# Reading a nanobody's interface with a YafQ toxin

The target is a type II toxin-antitoxin system YafQ family toxin from Bacteroidales.

Target sequence: MKEIRKTSQFKKDYKRFKNDKEFIATLMGIVKLLAEGNQIPEEYNPHPLKGNWKNFMECHVENDTLLIWFDKENDRIELVRLGSHSELFGKGRKR

Starting nanobody, numbered sequentially like the target: EVQLVESGGGVVQPGGSLRLSCVASRITVSDRSMAWYRQTPGNQRDWLATIALLDVTAYADSVKGRFTVSRDNAKNTVYLQMNSLRPEDTALYYCRDKRDGYWGQGTLVTVSS

Modelled complex:
């Protein structure tokens, strides 16, 4: 089992979703897979980010809501951001 | 084409139980969140329960403790076990694929007092 850590910004991002029980169930399922070191299903489009975001991973939790995490060698996953594409990257960045 | 087919609805007395089934085709229920909703006359569809990856579940307060969502991956089927049914549970019940937004046709549950 990998250790799950959360950045301060992830904790802030998370607050607006905390009462959406259905979304939280989906998010927690993905996070449990990350902790187990298992692959996220392709339906969530998991992939590495490029450029300045090297070593960051992302997937699509629901609709336009993205989870970004940092995959570390030492069996650690750091949850970094949670939000829409425009909130996290601004206009113009495509996936 | 993706299809979700609900079944198991019917007429039951208050306090009774029913198990609803949702058989999916052309999607794999184990690879995504699947949900149950219901609709009463004059209202929008209400979320009831979700089963997500690794069987993480969540329930609306109105059904928590009485309803249980589960799935059988070998049969590509999602279930809703409904216990302690009340007249207020009378509704058309829908299965939904949360990833792509597909809906089933619904199955009617009537709880008569």
């Amino acid at each position: 089992m990998k250790e799950i850590r959360k950045t301060s910004q992830f904790k802030k991002d998370y607050k607006r979703f905390k009462n959406d029980k259905e979304f939280i169930a989906t998010l927690m399922g993905i996070v449990k897979l990350l902790a187990e070191g298992n692959q996220i299903p392709e339906e969530y489009n998991p992939h590495p980010l490029k450029g300045n975001w090297k070593n960051f991973m992302e997937c699509h939790v629901e609709n336009d809501t993205l989870l970004i995490w940092f995959d570390k060698e030492n069996d650690r996953i750091e949850l970094v951001r949670l939000g829409s594409h425009s909130e996290l990257f601004g206009k113009g960045r495509k996936r | 084409e993706v299809q979700l087919v609900e079944s198991g609805g019917g007429v039951v007395q208050p306090g009774g139980s029913l198990r609803l089934s949702c058989v999916a085709s052309r999607i794999t229920v184990s690879d995504r969140s699947m949900a149950w909703y219901r609709q009463t006359p004059g209202n929008q569809r209400d979320w009831l329960a979700t089963i997500a990856l690794l069987d993480v579940t969540a329930y609306a307060d109105s059904v928590k403790g009485r309803f249980t969502v589960s799935r059988d991956n070998a049969k590509n089927t999602v279930y809703l076990q409904m216990n302690s049914l009340r007249p207020e549970d009378t509704a058309l019940y829908y299965c939904r694929d949360k990833r792509d937004g597909y809906w089933g046709q619904g199955t009617l549950v009537t709880v008569s007092s």

All structures and binding effects described here are computed, and none is measured in an experiment.

## CDR2 and CDR3 around the target's Y44

Trial 1 puts L53T into the starting design, and predicted binding becomes far worse. The binder's L53, in CDR2, lies against a largely hydrophobic patch formed by the target's G29, I30, L33, P41 and Y44. With threonine, no reliable bound structure emerges. The shorter, more polar side chain probably cannot cover this surface.

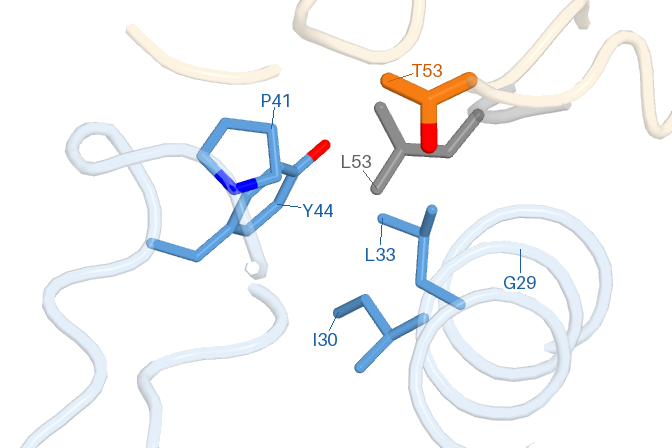
L53T overlaid on the earlier pose near target G29, I30, L33, P41 and Y44, with the old side chain gray, the new one orange and target residues blue. These views use one predicted model apiece and draw its polar contacts as dashes; the description keeps to bonds found in a majority of the models.

In trial 2, R99L in CDR3 seems to help predicted binding. The arginine touches the target's E43 and hydrogen-bonds to its backbone. Leucine gives up that bond but rests against both E43 and Y44, suggesting that nonpolar contact with the tyrosine is worth more here. This design becomes the current lead.

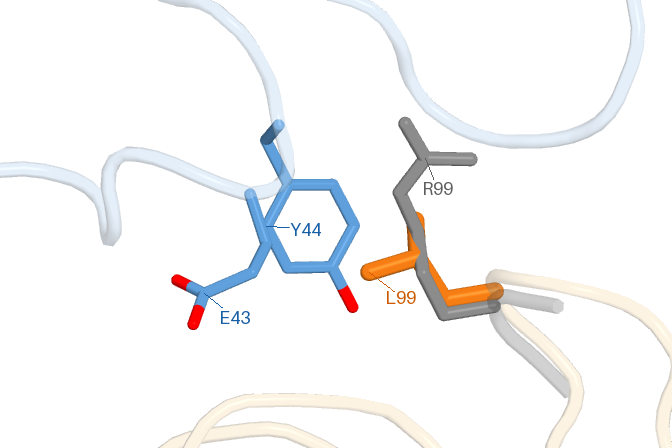
R99L beside target E43 and Y44.

Under A52W, in trial 3, the interface is expected to become much weaker. The binder's A52 in CDR2 sits against A25 on a target helix, and the tryptophan variant cannot be placed with confidence. Where two alanines meet, there is probably no room for a double ring.

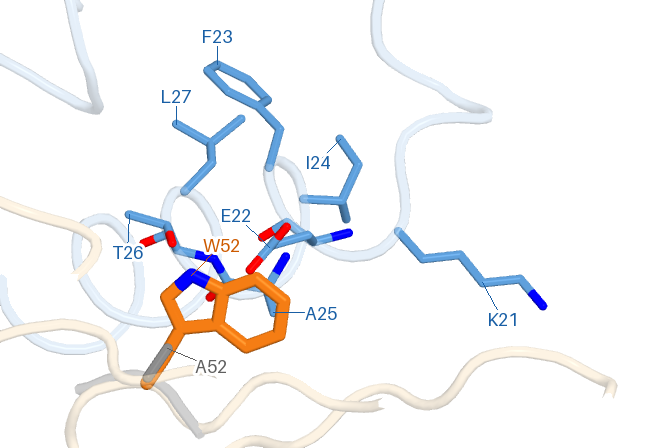
A52W overlaid on the earlier pose, beside target residues K21 through L27.

With L53F in place, trial 4 is predicted to bind worse than the current lead. Phenylalanine reaches the same target patch as leucine. Elsewhere, the binder's R32 gains contact with the target's Y44, while framework residue W47 loses its hydrogen bond to the target's E22. The rigid ring may fit less comfortably and shift the binder.

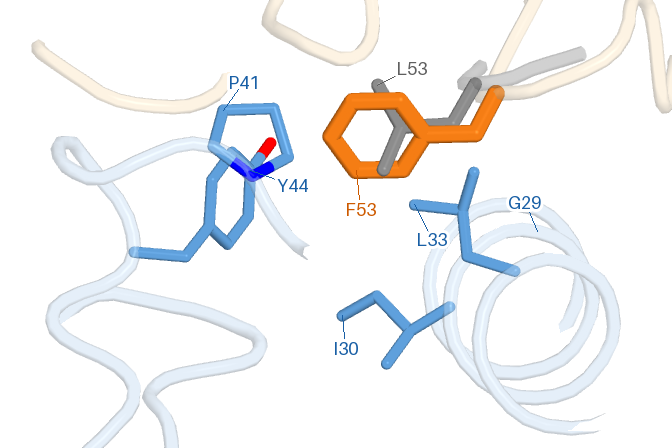
L53F among target G29, I30, L33, P41 and Y44.

Trial 5's mutation, L53E, seems to hurt badly in the prediction. Glutamate hydrogen-bonds to the target's Y44 and still touches G29 and L33, but loses I30 and P41. The binder's W47 again loses its bond to E22. The new hydrogen bond probably cannot repay the cost of pulling a charge out of water onto a greasy surface.

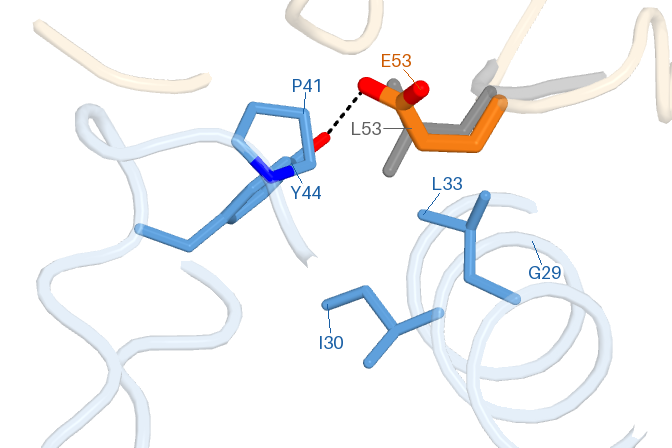
L53E among target G29, I30, L33, P41 and Y44.

Under R32Y+L53F+L54W, trial 6 has a far weaker predicted interface. The mutations remove the salt bridge from the binder's R32 to the target's E43 and enlarge two CDR2 leucines, including L54, which rests on the target's K32 and L33. No dependable pose results. L53F is unfavorable alone, but the other mutations' shares cannot be separated.

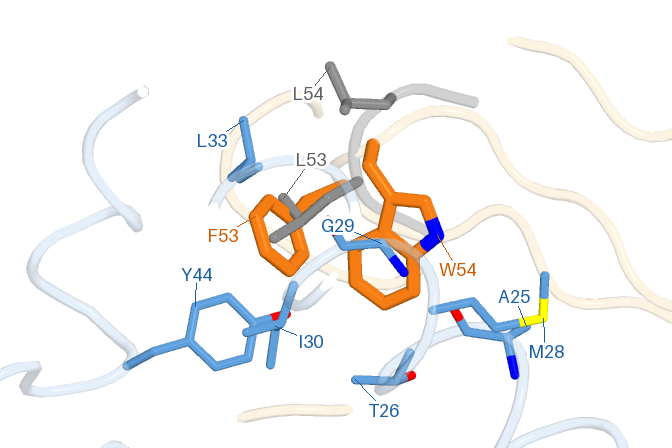
L54W and L53F overlaid on the earlier pose, near target A25, T26, M28, G29, I30, L33 and Y44.

## CDR1 and CDR2 along E43 and the helix

With D31R in place, the binder in trial 7 is predicted to bind better. D31, in CDR1, touches the target's P41 but holds a negative charge near E43. Arginine keeps the P41 contact, lies along E43 and forms a salt bridge with it, while the binder's R32 loses its own bridge to E43. Replacing repulsion with attraction likely explains the gain. D31R joins R99L in the current lead.

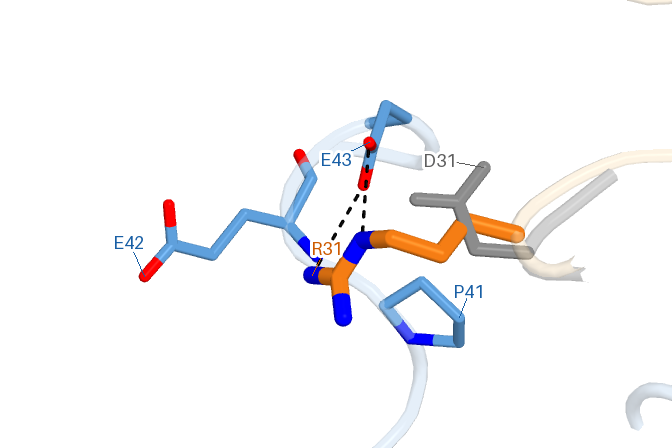
D31R beside target P41, E42 and E43.

In trial 8, S33A+L54A+T57I seems to improve predicted binding. In CDR1, A33 drops serine's hydrogen bond to the target's T26 but keeps touching it and retains a backbone hydrogen bond to Y44. In CDR2, A54 still meets the target's K32 and L33 and adds a backbone hydrogen bond to K32. Position 57 makes no lasting target contact before or after.

Elsewhere, the binder's W47 and T50 lose their hydrogen bonds to the target's E22, while new contacts join binder Y37 to E22, T50 to A25 and V56 to G29. Smaller side chains may let the loops settle against the helix, though no single mutation can take the credit. All three enter the current lead.

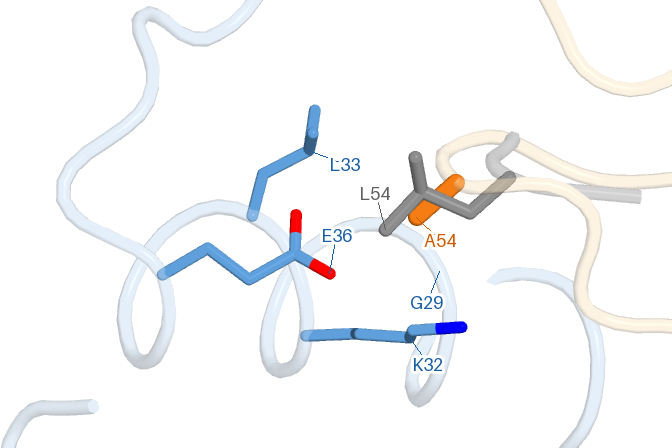
L54A beside target G29, K32, L33 and E36.

Under T50S, in trial 9, the modelled interface is about as strong as before. Threonine in CDR2 rests on the target's A25, whereas serine only grazes A25 and E22. The missing methyl group apparently matters little, and the current lead keeps T50.

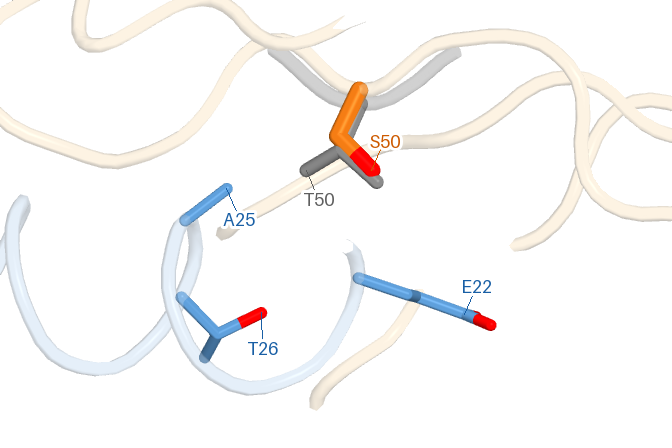
T50S near target E22, A25 and T26.

With A33Y+A54V+L99F in place, trial 10 is predicted to bind far worse. All three side chains grow: position 33 at the target's T26 and Y44, position 54 at K32 and L33, and position 99 at E43 and Y44. The resulting pose is too uncertain to interpret. Crowding is plausible, but its source is not isolated.

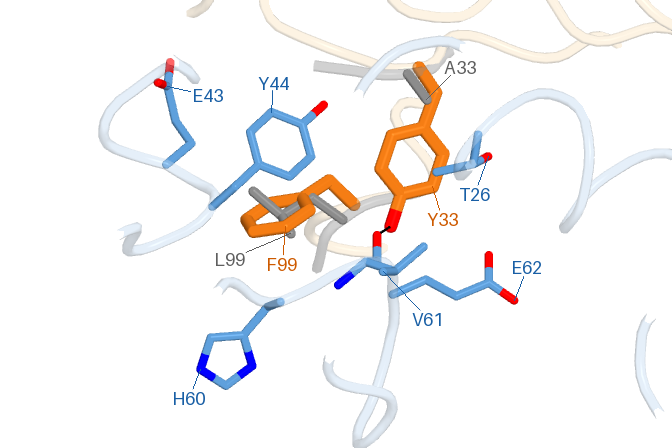
L99F and A33Y near target T26, E43, Y44, H60, V61 and E62.

Trial 11's A33G+L53V+L99Y seems to hurt predicted binding. G33 loses the target's T26 and the backbone bond to Y44. V53 touches the target's I30 but no longer P41, and Y99 trades contact with Y44 for a hydrogen bond to E43's backbone. The binder's R32 also leaves Y44 and regains its salt bridge to E43. A looser hold on Y44 could explain the decline, though the mutations act together.

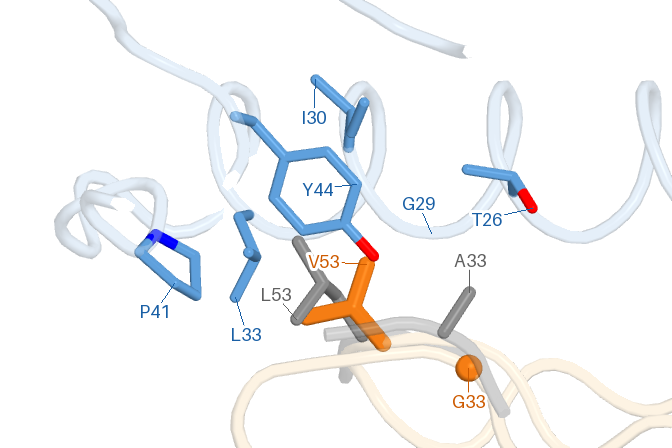
L53V and A33G near target T26, G29, I30, L33, P41 and Y44.

## The center and edge of CDR2, with its neighboring loops

Under L53K+Y59L+L99I, in trial 12, the interface is expected to weaken sharply. Lysine brings a charge to the hydrophobic patch, Y59L changes a CDR2 residue that only skims the target's K21, and isoleucine reshapes the side chain facing E43 and Y44. No trustworthy complex emerges. Given L53E, the lysine is a reasonable suspect, but remains unproven.

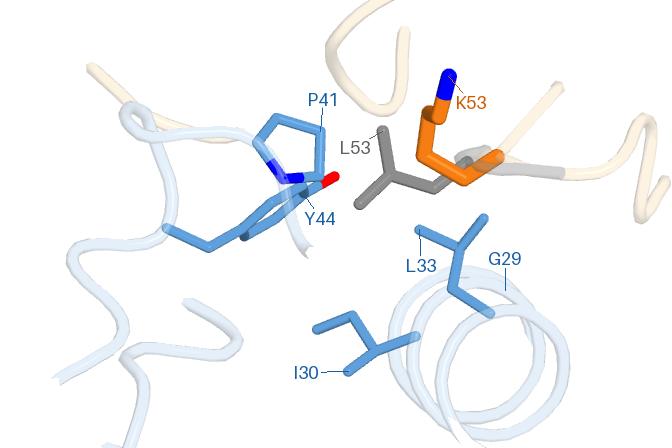
L53K near target G29, I30, L33, P41 and Y44.

With Y59L alone, trial 13 is predicted to bind about as well as the current lead, which stays unchanged. Leucine, like tyrosine, hardly reaches the target's K21. The previous trial's loss therefore more likely comes from positions 53 or 99.

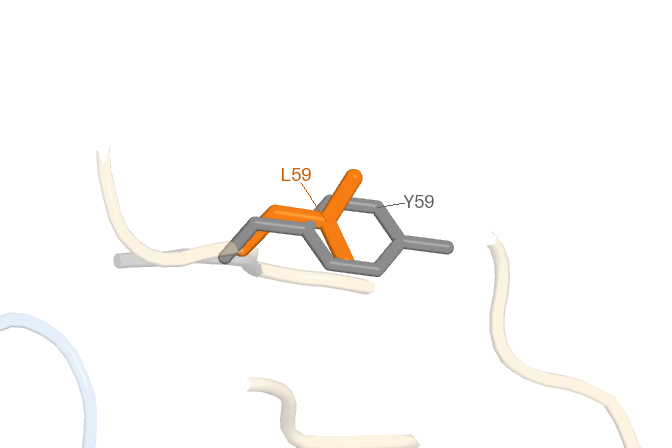
Y59L, with no target residue close enough to draw.

In trial 14, R31K+A54I+Y59F seems to do great harm to predicted binding. K31 still touches the target's P41 and E43 but lacks the salt bridge. I54 loses the backbone hydrogen bond to the target's K32, and F59 remains marginal. The binder's T50 and V56 lose contact with A25 and G29 respectively, although L99 gains a backbone hydrogen bond to the target's N63. Either lost bond could contribute.

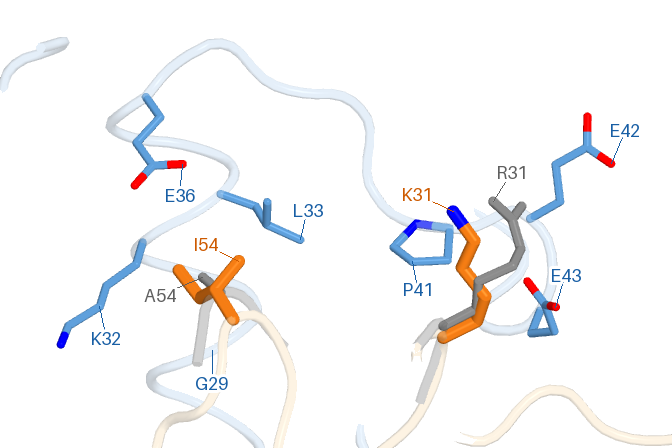
A54I and R31K near target G29, K32, L33, E36, P41, E42 and E43.

Under L53R, trial 15's computed interface becomes far weaker. Arginine touches the target's G29, L33, P41 and Y44 just as leucine does, while the binder's R32 loses contact with Y44. The contacts alone hardly explain so large a drop. Together with L53E, it suggests that this patch resists charge of either sign.

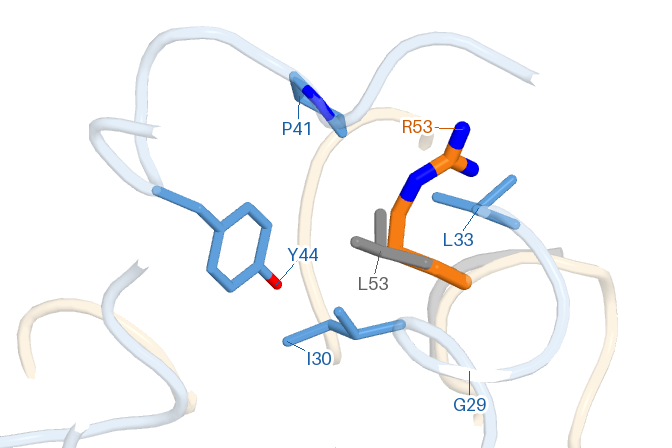
L53R among target G29, I30, L33, P41 and Y44.

With A54I alone, the binder in trial 16 is predicted to bind far worse. Isoleucine still touches the target's K32 and L33, but the backbone bond to K32 disappears, as do contacts from binder Y37 to E22 and T50 to A25. This mutation could account for trial 14's loss by itself. Because earlier leads accommodate leucine here, the trouble may be isoleucine's branching next to the backbone more than its size.

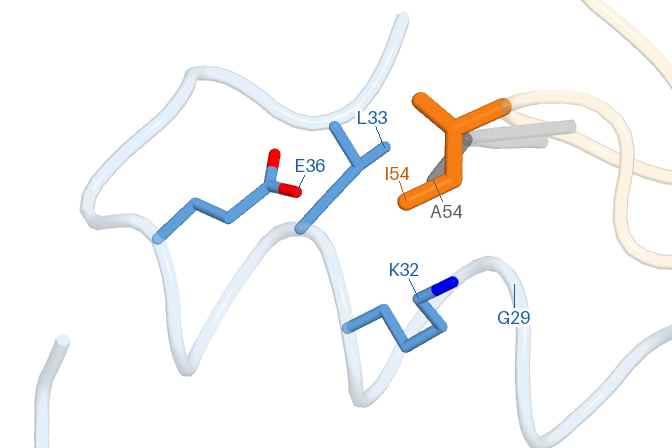
A54I beside target G29, K32, L33 and E36.

Trial 17's L99F seems to hurt predicted binding. Phenylalanine meets the target's E43 and Y44 as leucine does, so the contacts offer no clear explanation. A flat ring may simply fit less well.

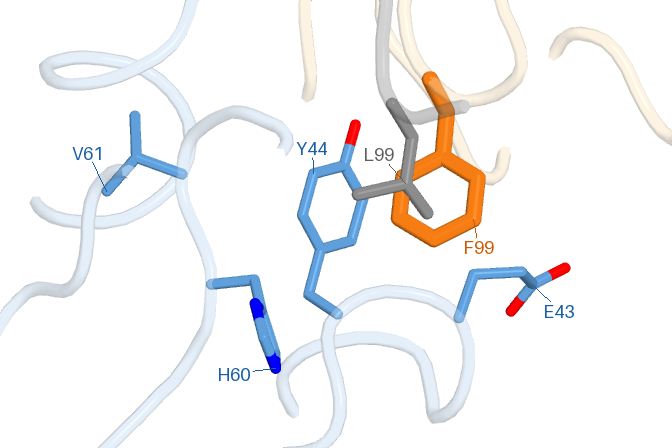
L99F near target E43, Y44, H60 and V61.

## The whole interface

The best design comes from trial 8 and carries D31R+S33A+L54A+T57I+R99L. It has a confidently modelled interface and is predicted to bind far better than the starting nanobody.

Final sequence: EVQLVESGGGVVQPGGSLRLSCVASRITVSRRAMAWYRQTPGNQRDWLATIALADVIAYADSVKGRFTVSRDNAKNTVYLQMNSLRPEDTALYYCRDKLDGYWGQGTLVTVSS

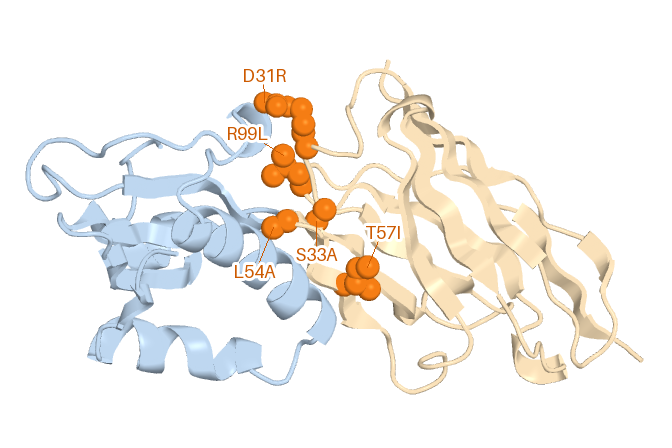
The final complex, with the target pale blue, the binder pale orange and side chains that differ from the start as orange spheres.

The predictions favor a binder that covers the target's hydrophobic patch around G29, L33, P41 and Y44 with leucine at position 53, and meets E43 and Y44 with another leucine at 99. Phenylalanine is less favorable at both. Next to the target's E43, they prefer arginine to aspartate at binder position 31.

Along the target helix, the favored design keeps binder positions 33, 52 and 54 small, with alanines at 33 and 54 making backbone hydrogen bonds to the target's Y44 and K32. The benefit of those two alanines is seen only in combination. The binder's V56 also lies on this helix, while Y37, W47, D61 and K98 engage the target's K21 and E22, though none of these is varied. Binder positions 50 and 59 tolerate the substitutions tried alone.

Above all, the predictions favor avoiding charged or small polar side chains at binder position 53, tryptophan's bulk at 52 and isoleucine at 54.